Substitutions in a nanobody against a Bacillales antibiotic biosynthesis monooxygenase

The target, an antibiotic biosynthesis monooxygenase: MHIIHAHIHVKEEKRDAFLEEVKPLITGSQAEEGNITYRLYEDTEAPNQFVMLEEWVDQKAIDIHNETEHFKNFGKKAKDYFKQAPEVKVFAVTEQ

The starting nanobody: EVQLVESGGGLVQAGGSLRLSCVASGIPLSKLQIAWYRQPPGNERDWVATILGTFEYYADSVKGRFTVSRDNAKNTLYLQMNSLEPEDTATYYCWDHQHDIWGQGTLVTVSS

Co-folded model of the target and the binder:
């Protein structure tokens, strides 16, 4: 199993647009066969700082996800919404 | 071991250009999530540019002037800096987000 934390820093004036455009990404990602979890969280102490918490069965599932239309379409639009590049960490884990 | 080594810094006149290199060793560049940062004299490190997958991201202060690119065969990340301004004077670093590894830095000085 692979866990991804994607930290996302959204421009204040782009918040509403980001939250609307991220919905097809979330829905599409959750429908992928290899997806276990795909959920967006916001820091309660820091508005417009989000993390996408993702859980995938393996690296192949992640590679397939990166080629989907819902991922590519979001990536094209989202560049205008971010203060900086998403900060991404990937962990290969075994559940206990 | 994973290492990042920056090069290409130097003294340049305002309006000039430089190309910085960040050579990675110990891991393929395609598996790294590397960003360019800079530290102006007496200031904190600021984010400059990142390649993440097929997407390029830039700080607003450098959009249209700087271009990030990579050559996976040489395991090297580049930063092309055009239309340089005195405010671009800094030590430039590359940083691997995944492993929290910094290069040693390369000094860029832009004279007016």
């Amino acid at each position: 199993m692979h866990i991804i934390h994607a930290h996302i820093h959204v421009k204040e004036e782009k918040r509403d647009a980001f939250l609307e455009e991220v919905k097809p990404l979330i829905t599409g990602s959750q429908a992928e066969e290899g997806n276990i979890t795909y959920r967006l969280y916001e820091d309660t102490e820091a508005p417009n700082q989000f993390v996408m918490l993702e859980e995938w069965v393996d690296q192949k599932a992640i590679d397939i996800h990166n080629e989907t239309e819902h991922f590519k379409n979001f990536g094209k639009k989202a560049k205008d919404y971010f203060k900086q590049a998403p900060e991404v960490k990937v962990f290969a884990v075994t559940e206990q | 071991e994973v290492q990042l080594v920056e090069s290409g810094g130097g003294l340049v006149q305002a309006g000039g250009s430089l190309r910085l290199s960040c050579v990675a060793s110990g891991i393929p560049l395609s598996k790294l999530q590397i960003a360019w940062y800079r530290q102006p004299p007496g200031n904190e490190r600021d984010w400059v540019a990142t390649i993440l997958g097929t997407f390029e991201y830039y700080a607003d202060s450098v959009k249209g002037r700087f271009t990030v690119s990579r050559d996976n065969a040489k395991n090297t990340l580049y930063l092309q800096m055009n239309s340089l301004e005195p405010e671009d004077t800094a030590t430039y670093y590359c940083w691997d987000h995944q492993h929290d590894i910094w290069g040693q830095g390369t000094l860029v000085t832009v004279s007016s």

The site spans a helix, a loop and a strand of the target. The binder's CDR2 lies across target G75 and K79 in the helix, F82, A85 and P86 in the loop, and V88 in the strand. Its framework residue W47 also rests on the loop, while CDR3 meets the strand at target E87 and V90. Numbering is sequential along each chain and follows no antibody scheme.

Each effect reflects a model's appraisal of the interface, so structures and outcomes alike are computed, not measured. Every variant is made from the best design so far, called the reference.

1. F55H replaces a CDR2 phenylalanine that lies against target G75 and K79. Compared with the reference, it produces looser predicted binding. The model cannot place the variant reliably, perhaps because a smaller, more polar ring covers the helix less well.

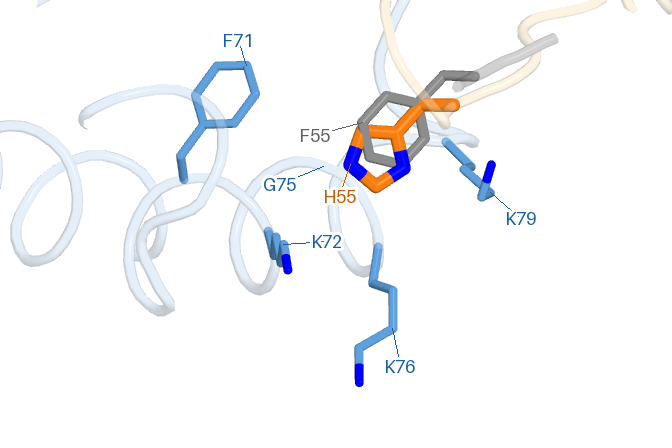
F55H near target F71, K72, G75, K76 and K79, with the old side chain gray, the new one orange and target residues blue. Only one of the repeated predictions is pictured each time, with dashes for its possible hydrogen bonds; the text goes by what most predictions agree on, which may be fewer bonds.

2. Q33L changes a CDR1 glutamine that only grazes target V88. This variant is predicted to bind less tightly than the reference. No dependable binding geometry emerges, and so light a contact does not explain the loss.

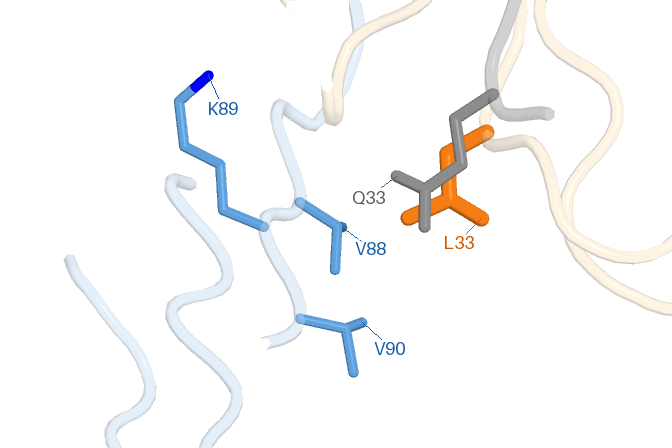
Q33L beside target V88, K89 and V90.

3. F55Y/Y57N alters two CDR2 rings: F55 on target G75 and K79, and Y57 on target K79, F82, A85 and P86. Under this pair, the modelled interface becomes much weaker. The binder's placement is uncertain. Removing the broad Y57 ring is a plausible cause, but the two effects cannot be separated here.

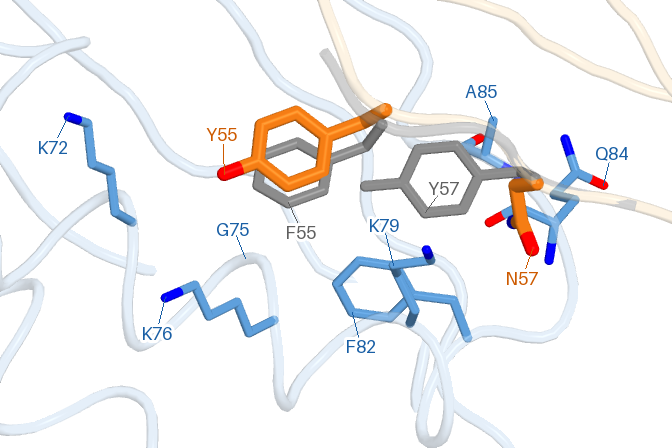
F55Y/Y57N overlaid on the reference pose, with target K72, G75, K76, K79, F82, Q84 and A85.

4. L52T/H97Y changes a CDR2 leucine touching target P86 and V88, and a CDR3 histidine touching target E87. As a result, predicted affinity falls. The model settles on no clear arrangement. Threonine may give up useful nonpolar contact, though either substitution could be responsible.

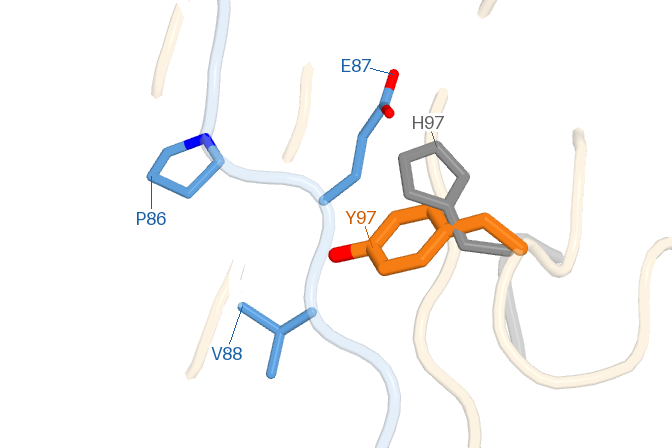
H97Y beside target P86, E87 and V88.

5. Y57S/H97R replaces the tyrosine spanning target K79, F82, A85 and P86, along with the histidine on target E87. The variant is a far weaker binder in the prediction. Its contacts cannot be read with confidence, but any attraction between arginine and E87 apparently fails to make up for the lost rings.

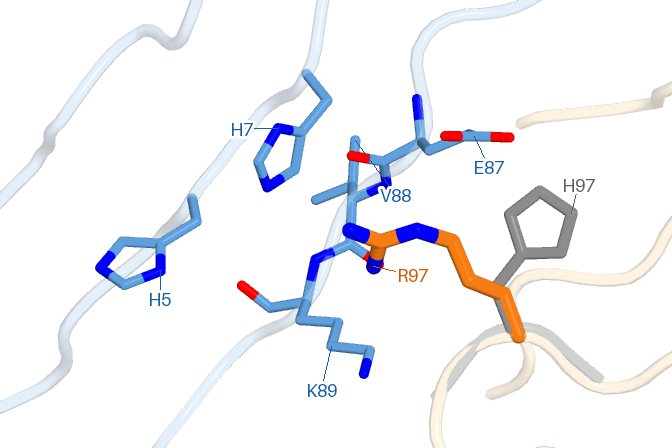
H97R overlaid on the reference pose, with target H5, H7, E87, V88 and K89.

6. G53Y/T54Q enlarges two CDR2 residues that have no consistent contact with the target. The pair produces tighter predicted binding and becomes the reference. Y53 now rests against target N66 and F71, while Q54 brushes those residues and K72. Wider coverage of the helical surface probably helps, although neither substitution is tested alone.

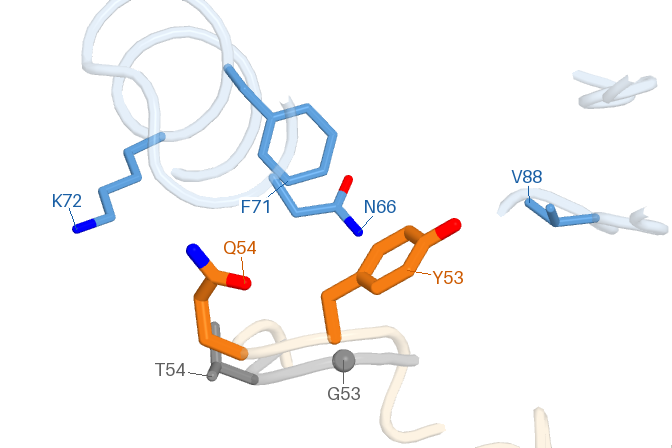
G53Y/T54Q with target N66, F71, K72 and V88.

7. E56P/Y57D changes a CDR2 glutamate that skims target K79, and the tyrosine on target K79, F82, A85 and P86. This variant is expected to bind far less tightly. No reliable complex emerges. Proline may distort the backbone, and aspartate would put charge against a largely nonpolar patch.

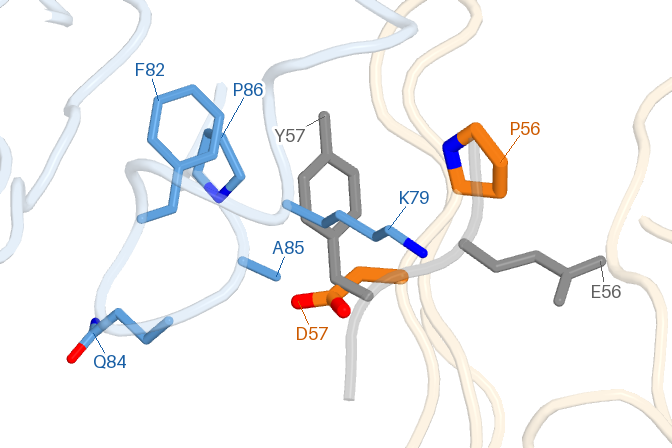
E56P/Y57D with target K79, F82, Q84, A85 and P86.

8. W95R replaces a CDR3 tryptophan that makes no persistent target contact. Under this substitution, the modelled interface becomes stronger, and the variant is the new reference. R95 forms a salt bridge with target E87, and binder D100 gains one with target K89. The likely benefit is a match of opposite charges along the strand.

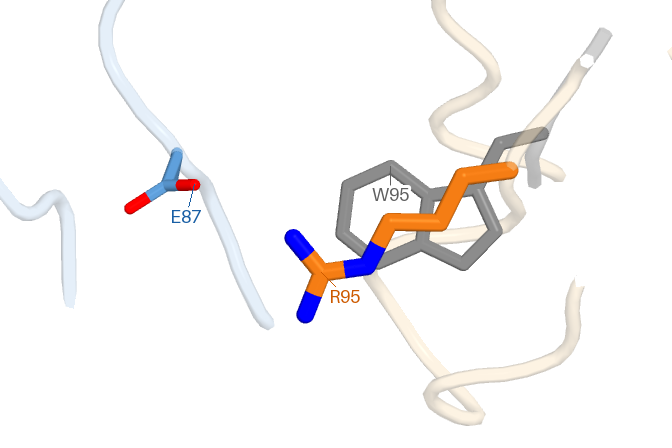
W95R beside target E87.

9. D100Y removes the CDR3 aspartate paired with target K89. Predicted affinity is lost as a result. Tyrosine lies against K89 and hydrogen-bonds to it, and binder Q33 gains contact with target E87, but the bridge from R95 to E87 disappears. The new contacts seem a poor trade for two charge pairs.

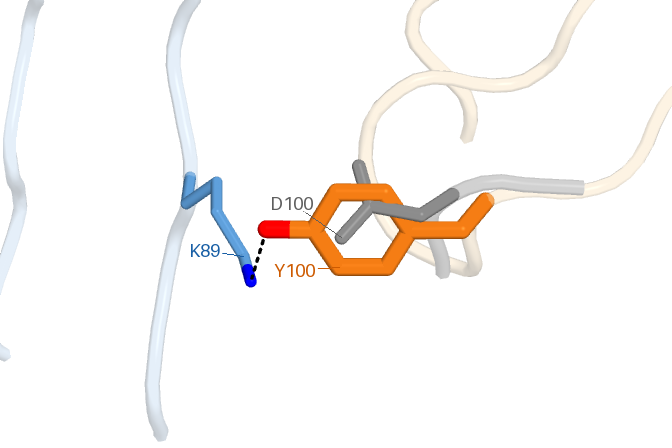
D100Y beside target K89.

10. H97N swaps the histidine on target E87 for a small amide. The variant is predicted to be about as effective a binder as the reference, which stays unchanged. Asparagine keeps the E87 contact. The bridge from binder D100 to target K89 is lost, suggesting that this bridge alone matters little.

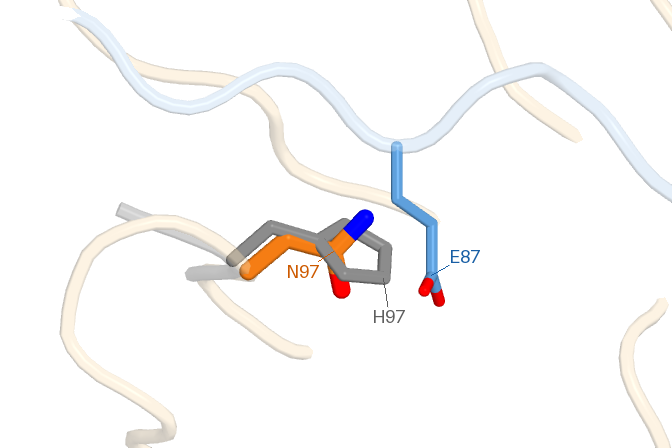
H97N beside target E87.

11. L52Y enlarges the leucine seated on target P86 and V88. Compared with the reference, it produces much looser computed binding. Tyrosine keeps only V88, and neighboring Y53 leaves target F71 while gaining a hydrogen bond to N66. Framework salt bridges from D60 to target K11 and from K63 to target D80 also vanish, as though the extra bulk shifts the binder.

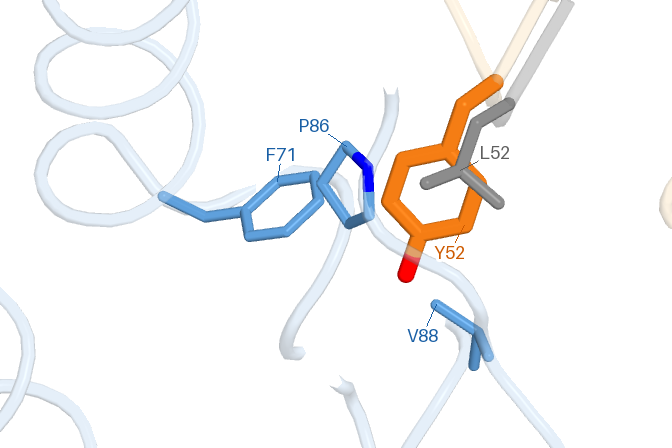
L52Y with target F71, P86 and V88.

12. F55D replaces the phenylalanine, which now lies on target F71, K72 and G75. This variant is predicted to bind less tightly. Aspartate gives up those contacts for a salt bridge with target K79. Together with F55H, this suggests that the helix favors a nonpolar ring here despite its lysines.

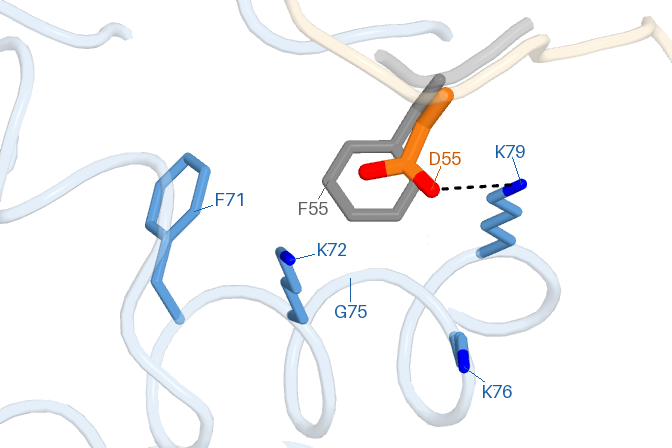
F55D with target F71, K72, G75, K76 and K79.

13. Q54E puts a charge on the glutamine that, in this reference, hydrogen-bonds to the backbone of target N66. The modelled interface becomes neither clearly stronger nor weaker, and the substitution is not kept. Glutamate instead forms a salt bridge with target K72, while binder F55 loses target F71. The gains and losses may cancel.

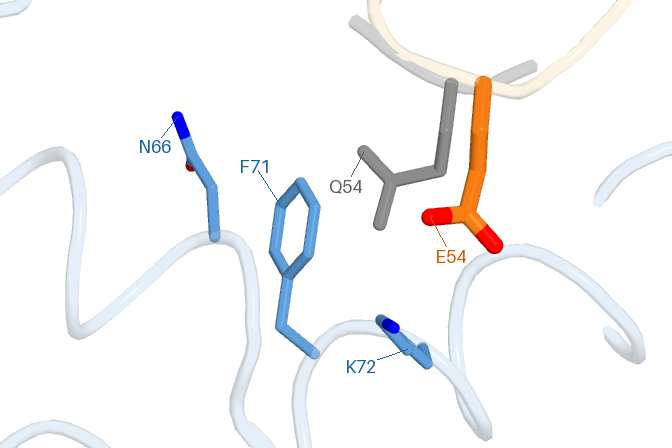
Q54E with target N66, F71 and K72.

14. Y57Q changes only the tyrosine covering target K79, F82, A85 and P86. As a result, predicted affinity drops sharply. The model finds no trustworthy placement. This single substitution shows the importance of Y57, whose broad ring probably anchors the junction of helix and loop, consistent with the earlier pairs that remove it.

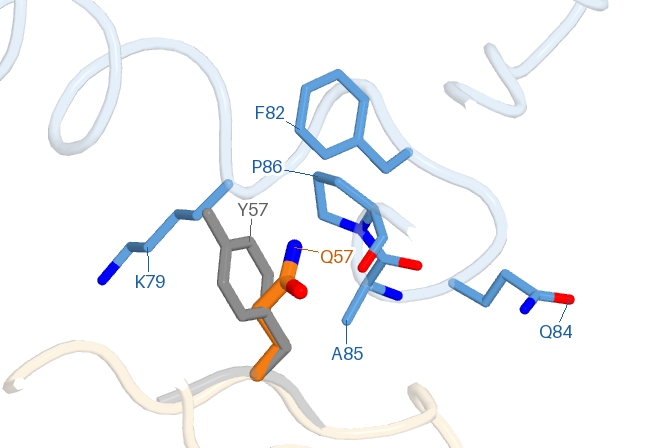
Y57Q overlaid on the reference pose, with target K79, F82, Q84, A85 and P86.

15. H97F exchanges the histidine on target E87 for a nonpolar ring. The variant is a roughly equal binder in the prediction and is not carried forward. Phenylalanine touches target E87, V88 and K89. Binder E56 gains a backbone hydrogen bond to target K79, while binder K63 loses its bridge to target D80. Extra contact need not bring a net gain.

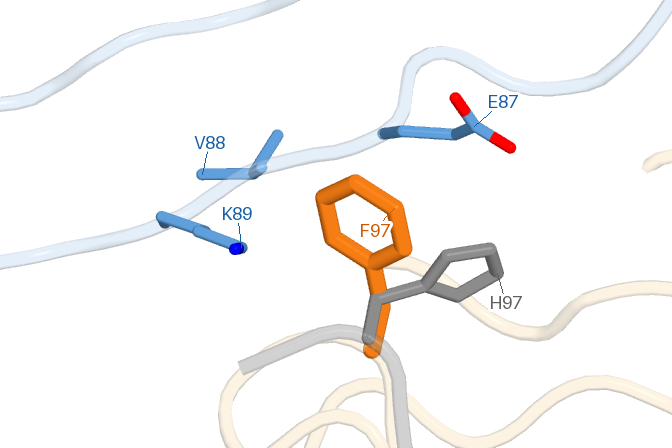
H97F with target E87, V88 and K89.

16. H97D puts an acid in place of the same histidine on target E87. It produces far looser predicted binding than the reference. Aspartate makes no lasting contact, binder R95 loses its bridge to E87, and binder Q98 loses both target K89 and its hydrogen bond to the V90 backbone. Repulsion from E87 probably pushes CDR3 away, which would explain why neutral asparagine and phenylalanine are tolerated.

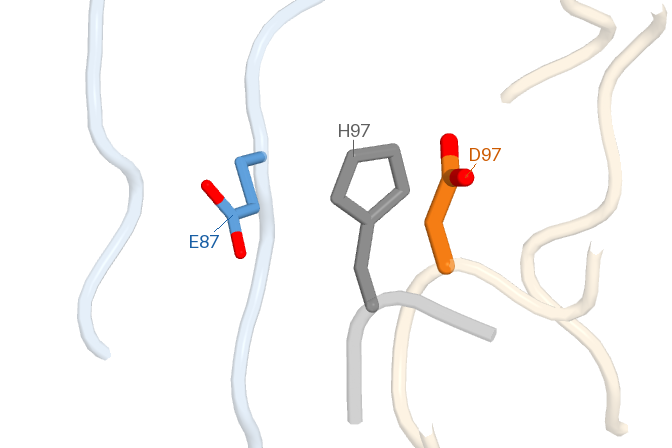
H97D beside target E87.

17. T50I replaces a CDR2 threonine resting on target A85. This variant is predicted to bind far more tightly and becomes the reference. Isoleucine sits on target P86, while binder Y57 releases A85 and P86. Binder W47 gains target F82 and a hydrogen bond to the K83 backbone, and the backbone of binder E56 bonds to target K79. Trading a hydroxyl for hydrocarbon seems to seat the target loop better.

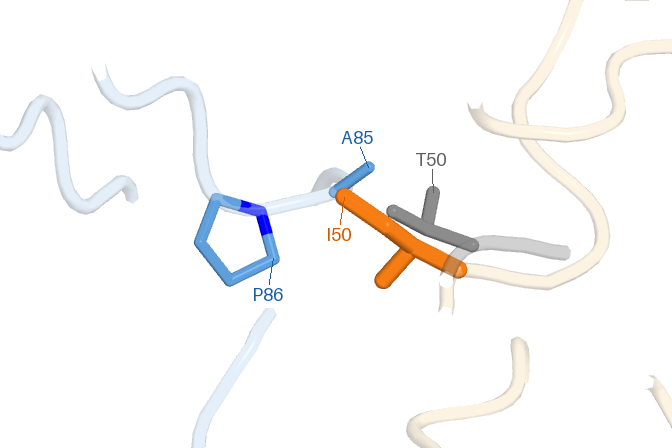
T50I with target A85 and P86.

18. I50W enlarges the isoleucine on target P86. Under this substitution, the modelled interface becomes much weaker, so isoleucine stays. Tryptophan reaches target F82, A85 and P86, but binder W47 loses F82 and binder E56 loses its bond to target K79. Although binder D60 no longer sits near the like charge of target D80, the large ring probably crowds its neighbors.

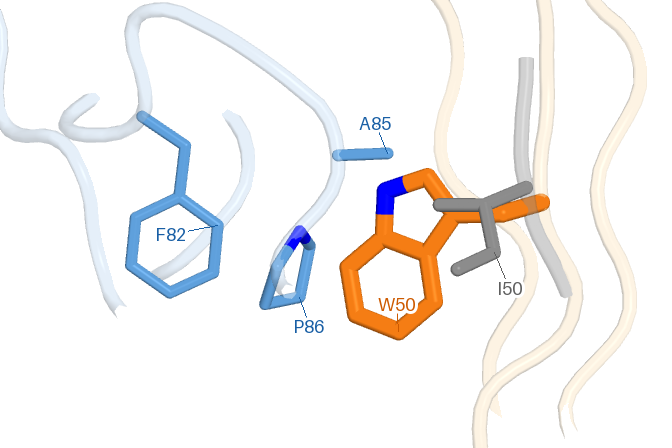
I50W with target F82, A85 and P86.

The best design carries T50I/G53Y/T54Q/W95R, has a confidently modelled interface, and is predicted to bind far more tightly than the start: EVQLVESGGGLVQAGGSLRLSCVASGIPLSKLQIAWYRQPPGNERDWVAIILYQFEYYADSVKGRFTVSRDNAKNTLYLQMNSLEPEDTATYYCRDHQHDIWGQGTLVTVSS

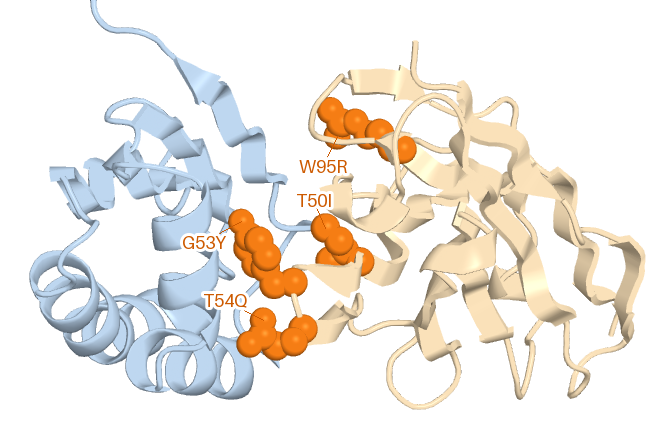
The final complex, with the target pale blue, the binder pale orange and the side chains that differ from the start as orange spheres.

Against this target, the predictions favor a CDR2 with well-fitted nonpolar and aromatic side chains. Isoleucine at 50 and leucine at 52 cover target P86 and V88, supported by framework W47 on the loop. Phenylalanine at 55 and especially tyrosine at 57 hold the helix and its junction with the loop, and the Y53/Q54 pair extends coverage to target N66 and F71.

In CDR3, they favor arginine at 95 facing target E87, and aspartate over tyrosine at 100 facing target K89. Position 97 accepts histidine, asparagine or phenylalanine. They disfavor an acid at 97, large rings at 50 or 52, polar replacements at 55, leucine at 33 and loss of the ring at 57. A new contact appears worthwhile only when it outweighs what the neighboring residues give up.